# Minibinder variants against a macro domain-containing protein

Target, a macro domain-containing protein: MIVQYVKGNAISLFLEGKYDIFGHGCNIFNRMGSGIAKEVRERLPQLYVMDLKTVSGDRNKLGTIQAALINVEGRTSCGVNMYTQATFWDPTDMLSYDAVRSTFTMLNDSVAETSVGGSNMTMCIPMIGAGLARGDWSKISAIIDEVTPNIDITVVEFDGSK

Starting binder: MRTEAQIMIEFLRAAKEARKRGLNFRVDETADLESGGMFFQLKRGEKVLDQAFALSKEEPIEVLEALLEVFKEEAR

All structures and binding outcomes here were predicted by computer, not measured.

## 1. E29T

E29, on the binder's first strand, only grazed target Q46. The predicted call on E29T was far better, and it became the working design.

The pose shifted, and T29 hydrogen-bonded to target Q46 through both backbone and side chain. It also packed against target L69 and bonded to its backbone. A short, strand-favoring residue offering both a hydroxyl and a methyl probably suited this spot.

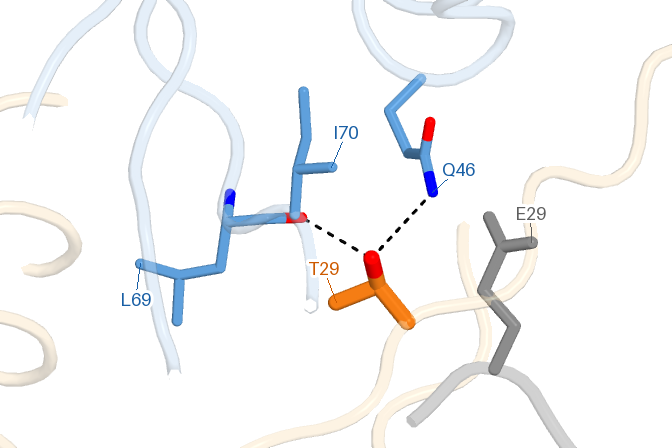
Binder E29T near target Q46, L69 and I70, with the old side chain gray, the new one orange and target residues blue. Each close-up shows one of several predicted models, with close polar atoms joined by dashes; the discussion ignores those that don't recur across predictions.

## 2. A15Y and T29N

Binder A15, in the first helix, rested on target T76, while T29 bridged target Q46 and L69. If tested, this pair should come out far behind the working design.

Y15 contacted target R75 and T76. N29 kept the bond to target L69's backbone but lost those to Q46. That loss may have mattered, though the bulky tyrosine could also have been responsible.

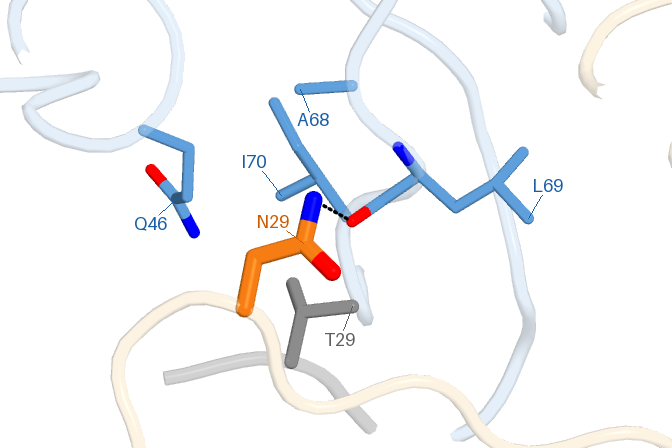
Binder T29N with target Q46, A68, L69 and I70.

## 3. T29L

This variant changed only T29, the binder's link to target Q46 and L69. Think of T29L as a large downgrade to predicted binding.

Leucine kept the backbone bond to target Q46 and packed against Q46, A68 and L69. Greasy contact apparently could not replace threonine's compact shape and side-chain hydrogen bonds.

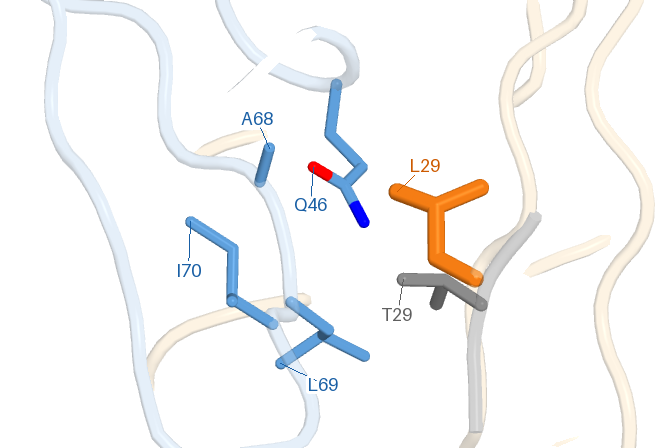
Binder T29L beside target Q46, A68, L69 and I70.

## 4. K57D

K57, in the binder's second helix, brushed target K53. Against the working design, the computed outcome for K57D was a loss.

D57 found no lasting target contact, despite carrying the opposite charge to that lysine. Binder L12 and A15 lost contact with target T76, but the local contacts offered no clear explanation.

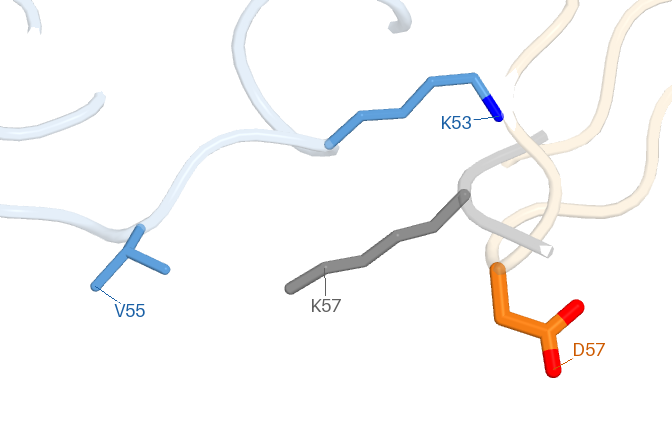
Binder K57D with target K53 and V55.

## 5. A15Q

Binder A15 lay against target T76. For A15Q, the predicted binding call was unchanged, so the working design kept alanine.

Glutamine hydrogen-bonded to target T76's backbone and side chain. Losses elsewhere, including binder K16's packing against target D20, may have offset this.

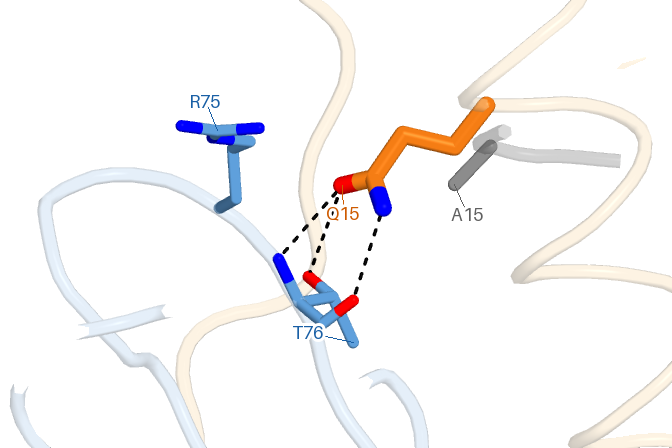
Binder A15Q near target R75 and T76.

## 6. R13V and V27T

In the binder's first helix, R13 touched target T114 and bonded to its backbone. On the first strand, V27 touched target L69 and made a backbone bond to T76. The modelled verdict on the pair was far worse.

V13 packed against target T114 and M121 without the hydrogen bond. T27 kept valine's contacts, but nearby binder T29 lost a bond to target Q46 and its packing against L69. The strand may have been disturbed, though neither mutation was isolated.

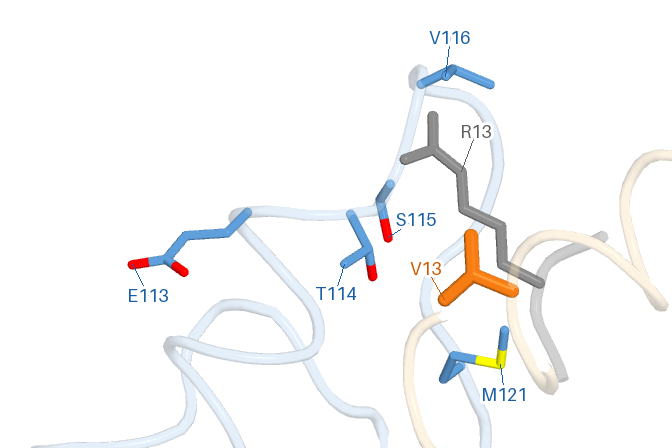
Binder R13V with target T114, M121 and neighboring residues.

## 7. A5L and P60R

Binder A5, in the first helix, touched target I65, while P60, in the second, had no stable partner. In a test, this variant would be expected to beat the working design, and both mutations were carried forward.

L5 reached target A67, L107 and S110, whereas R60 only skimmed target M50. Leucine filling a largely hydrophobic patch between strand and helix was a plausible reason, but the credit could not be separated.

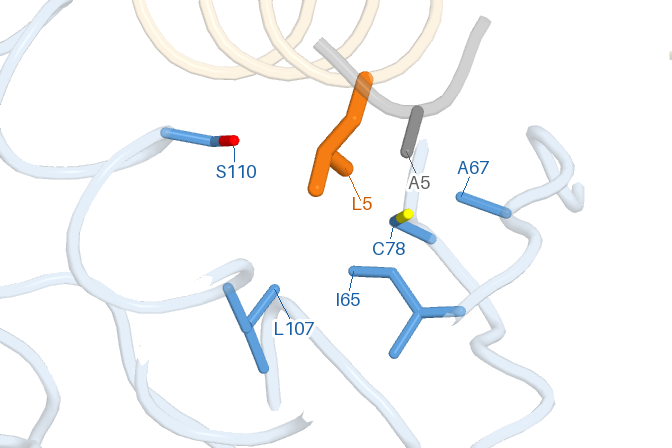
Binder A5L among target I65, A67, C78, L107 and S110.

## 8. Q6T and L55D

Binder Q6, in the first helix, touched target S110 and T114 and hydrogen-bonded to E113. Binder loop residue L55 bonded through its backbone to target K53. Consider the pair neutral for predicted binding; it was not kept.

T6 and D55 preserved both hydrogen bonds, which probably explained the tolerance. A backbone bond can survive a very different side chain.

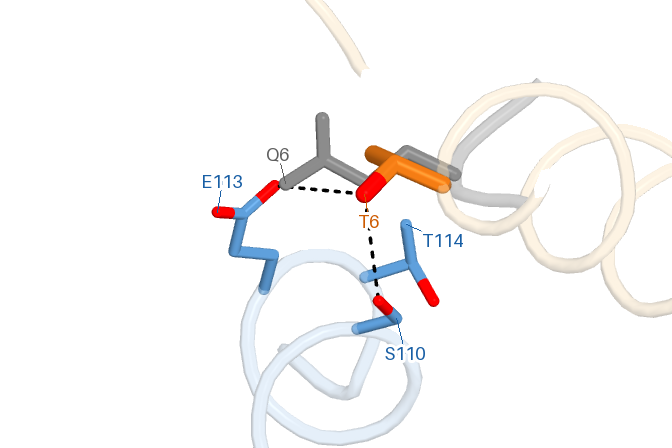
Binder Q6T with target S110, E113 and T114.

## 9. L5S and G36W

Binder L5 sat against target A67, L107 and S110, and G36, on the second strand, hardly reached target V49 and K53. Compared with the working design, the predicted result was a large loss.

The pose moved. S5 hydrogen-bonded to target A67's backbone, and W36 spread over target Q46, V49, M50 and A68. Losing leucine's hydrophobic bulk, making room for tryptophan, or both could have caused the drop.

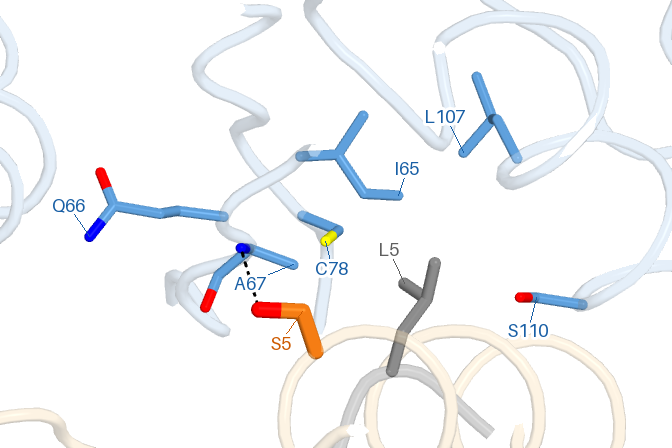
Binder L5S with target residues including Q66, A67, L107 and S110.

## 10. R13A and L64F

Binder R13 bonded to the backbones of target V111 and T114 and also touched S115 and M121. L64, in the binder's second helix, grazed target L69. The computed binding call was unchanged, and the working design stayed.

A13 touched only target T114, while F64 settled against target L69. Either arginine's bonds were dispensable or new packing compensated.

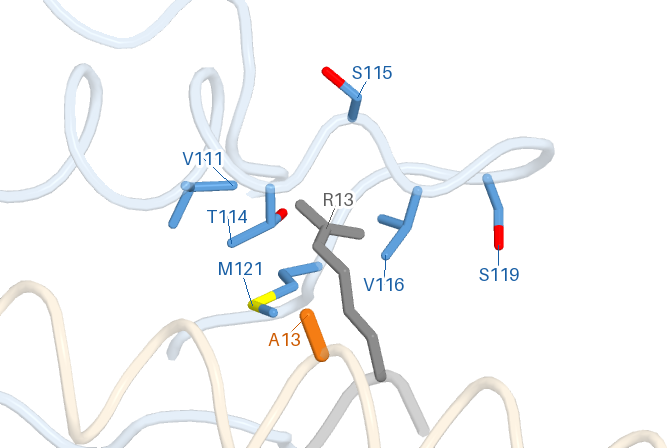
Binder R13A with target residues including V111, T114, S115 and M121.

## 11. A15Q and D28Y

Binder A15 by now had no persistent target contact, and first-strand D28 touched and hydrogen-bonded to target N71. The prediction for this pair was better, and both joined the working design.

Q15 bonded to target T76's backbone and side chain, while Y28 leaned on target N71 without a hydrogen bond. A15Q alone had been neutral in an earlier background, so the gain may have depended on tyrosine or on the changed context.

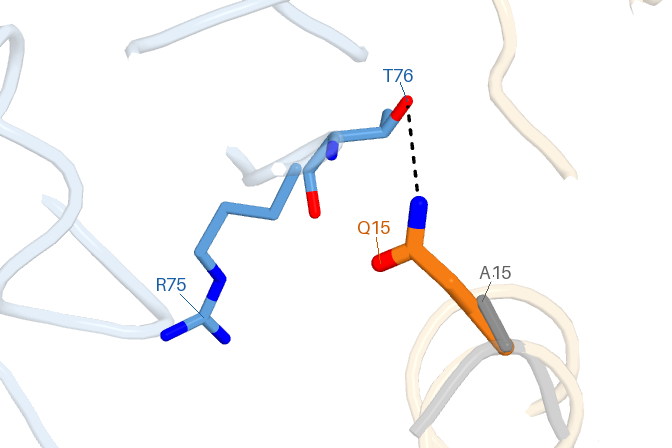
Binder A15Q beside target R75 and T76.

## 12. Y28M and L33Y

Binder Y28 contacted target N71, and loop residue L33 contacted target Y48 and V49. If tested, the variant should finish level with the working design; it was not adopted.

M28 still packed against target N71, and Y33 added target P45 to leucine's contacts. Both positions seemed to accept another large side chain, although opposing effects could have cancelled.

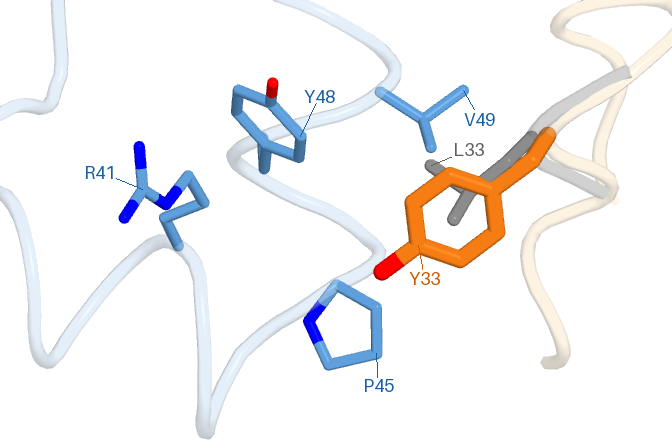
Binder L33Y with target R41, P45, Y48 and V49.

## 13. R26S and G36A

Binder R26, on the first strand, lay along target G74 and R75, while G36 made glancing contact with target V49 and K53. Read this pair as a downgrade to modelled binding.

S26 scarcely reached target G74 and T76, and A36 met target K53. Lost arginine packing was one possible cause. Both variants that replaced G36 also fell behind, though each carried another mutation.

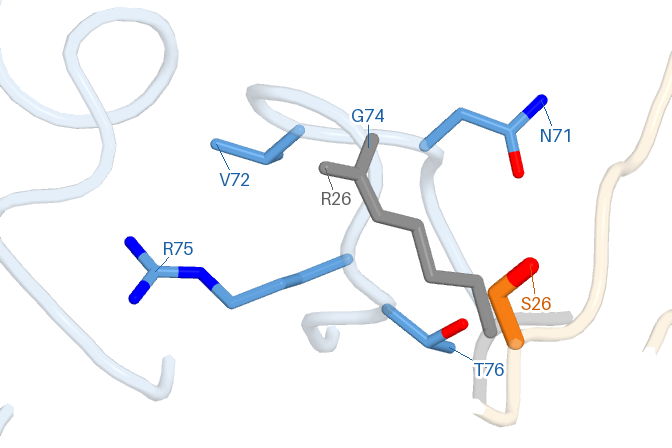
Binder R26S near target N71, V72, G74, R75 and T76.

## 14. M8V

M8, in the binder's first helix, covered target A67, A68 and L69. Next to the working design, the predicted outcome for M8V was a wash, and methionine stayed.

Valine retained target A67 and L69 and traded A68 for C78. A smaller hydrophobic residue apparently served this surface about as well.

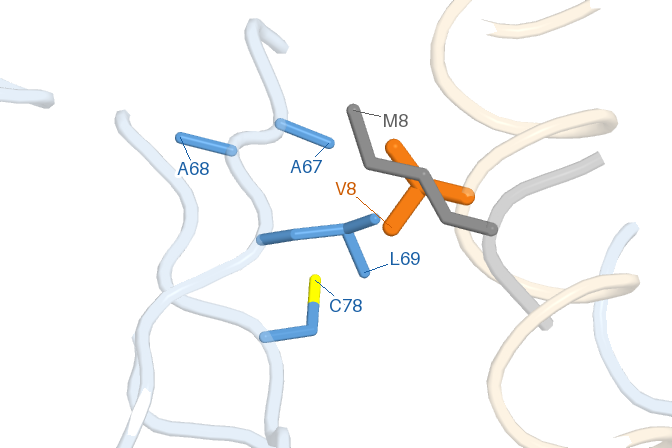
Binder M8V with target A67, A68, L69 and C78.

## 15. M38Y

Binder M38, on the second strand, rested against target Q46 and M50. For M38Y, predicted binding was unchanged relative to the working design, which kept M38.

Tyrosine bonded to the backbones of target Q46 and M50 and touched V49. Meanwhile, binder Q15 lost its bonds to target T76, and binder T29 lost its side-chain bond to target Q46, possibly an even trade.

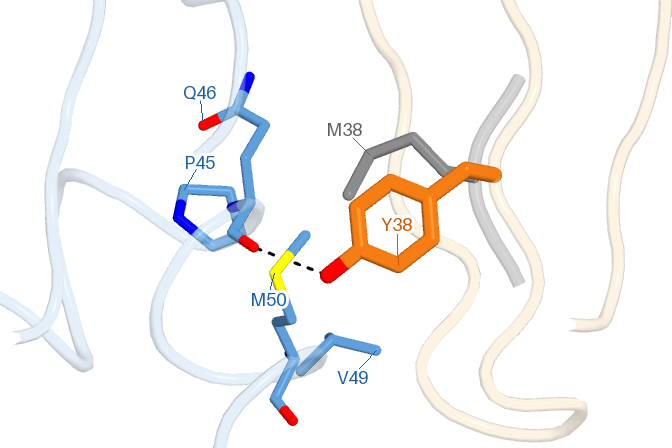
Binder M38Y beside target P45, Q46, V49 and M50.

## 16. Q15L

Binder Q15 packed against target T76 and hydrogen-bonded to it. The computed call on Q15L was no real difference, so glutamine remained.

Leucine kept only the packing, suggesting that these hydrogen bonds added little net benefit.

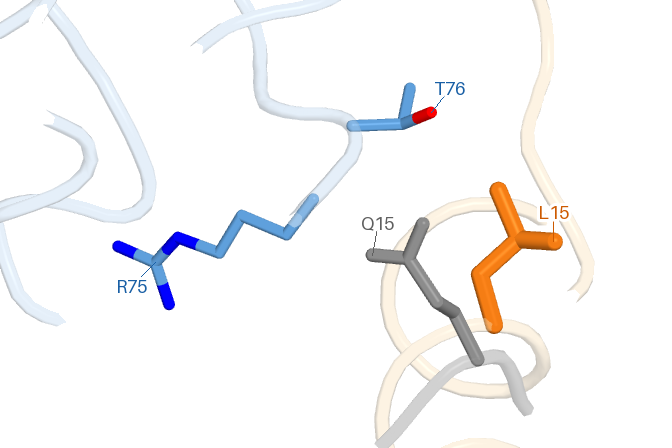
Binder Q15L with target R75 and T76.

## What the predictions favor

The best design overall carried A5L, A15Q, D28Y, E29T and P60R. It ranked far above the start in predicted binding, with a confidently modelled interface.

Final binder: MRTELQIMIEFLRAQKEARKRGLNFRVYTTADLESGGMFFQLKRGEKVLDQAFALSKEERIEVLEALLEVFKEEAR

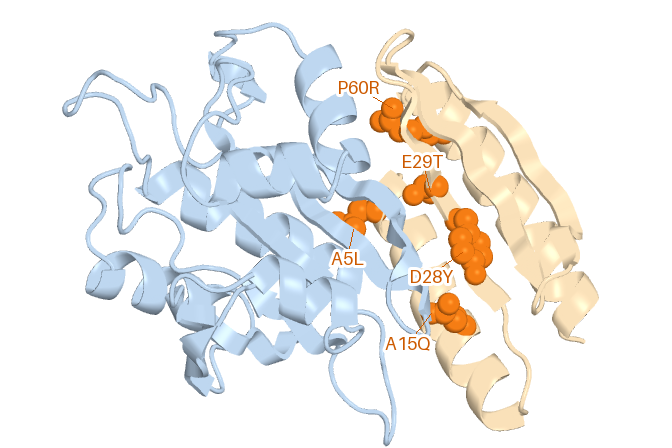
The final complex, with the target pale blue, the binder pale orange and side chains that differ from the start as orange spheres.

The clearest preference was for threonine at binder position 29, bridging target Q46 and L69. Glutamate and leucine were both far worse there. Along the same strand, binder V27 supplied a backbone bond to target T76, and position 28 accepted tyrosine or methionine against target N71.

The favored first helix presented a hydrophobic face: binder L5 against target L107 and S110, methionine or valine at 8 over target A67 and L69, and I9 and L12 against target M121. Binder K16 added a salt bridge to target D20. Extra hydrogen bonds from binder positions 15 and 38 brought no predicted gain by themselves.

The predictions argued against replacing binder T29 or putting aspartate at 57. More tentatively, because these mutations came in pairs, they disfavored serine at 5 or 26, tyrosine at 15, R13V with V27T, and anything larger than glycine at 36.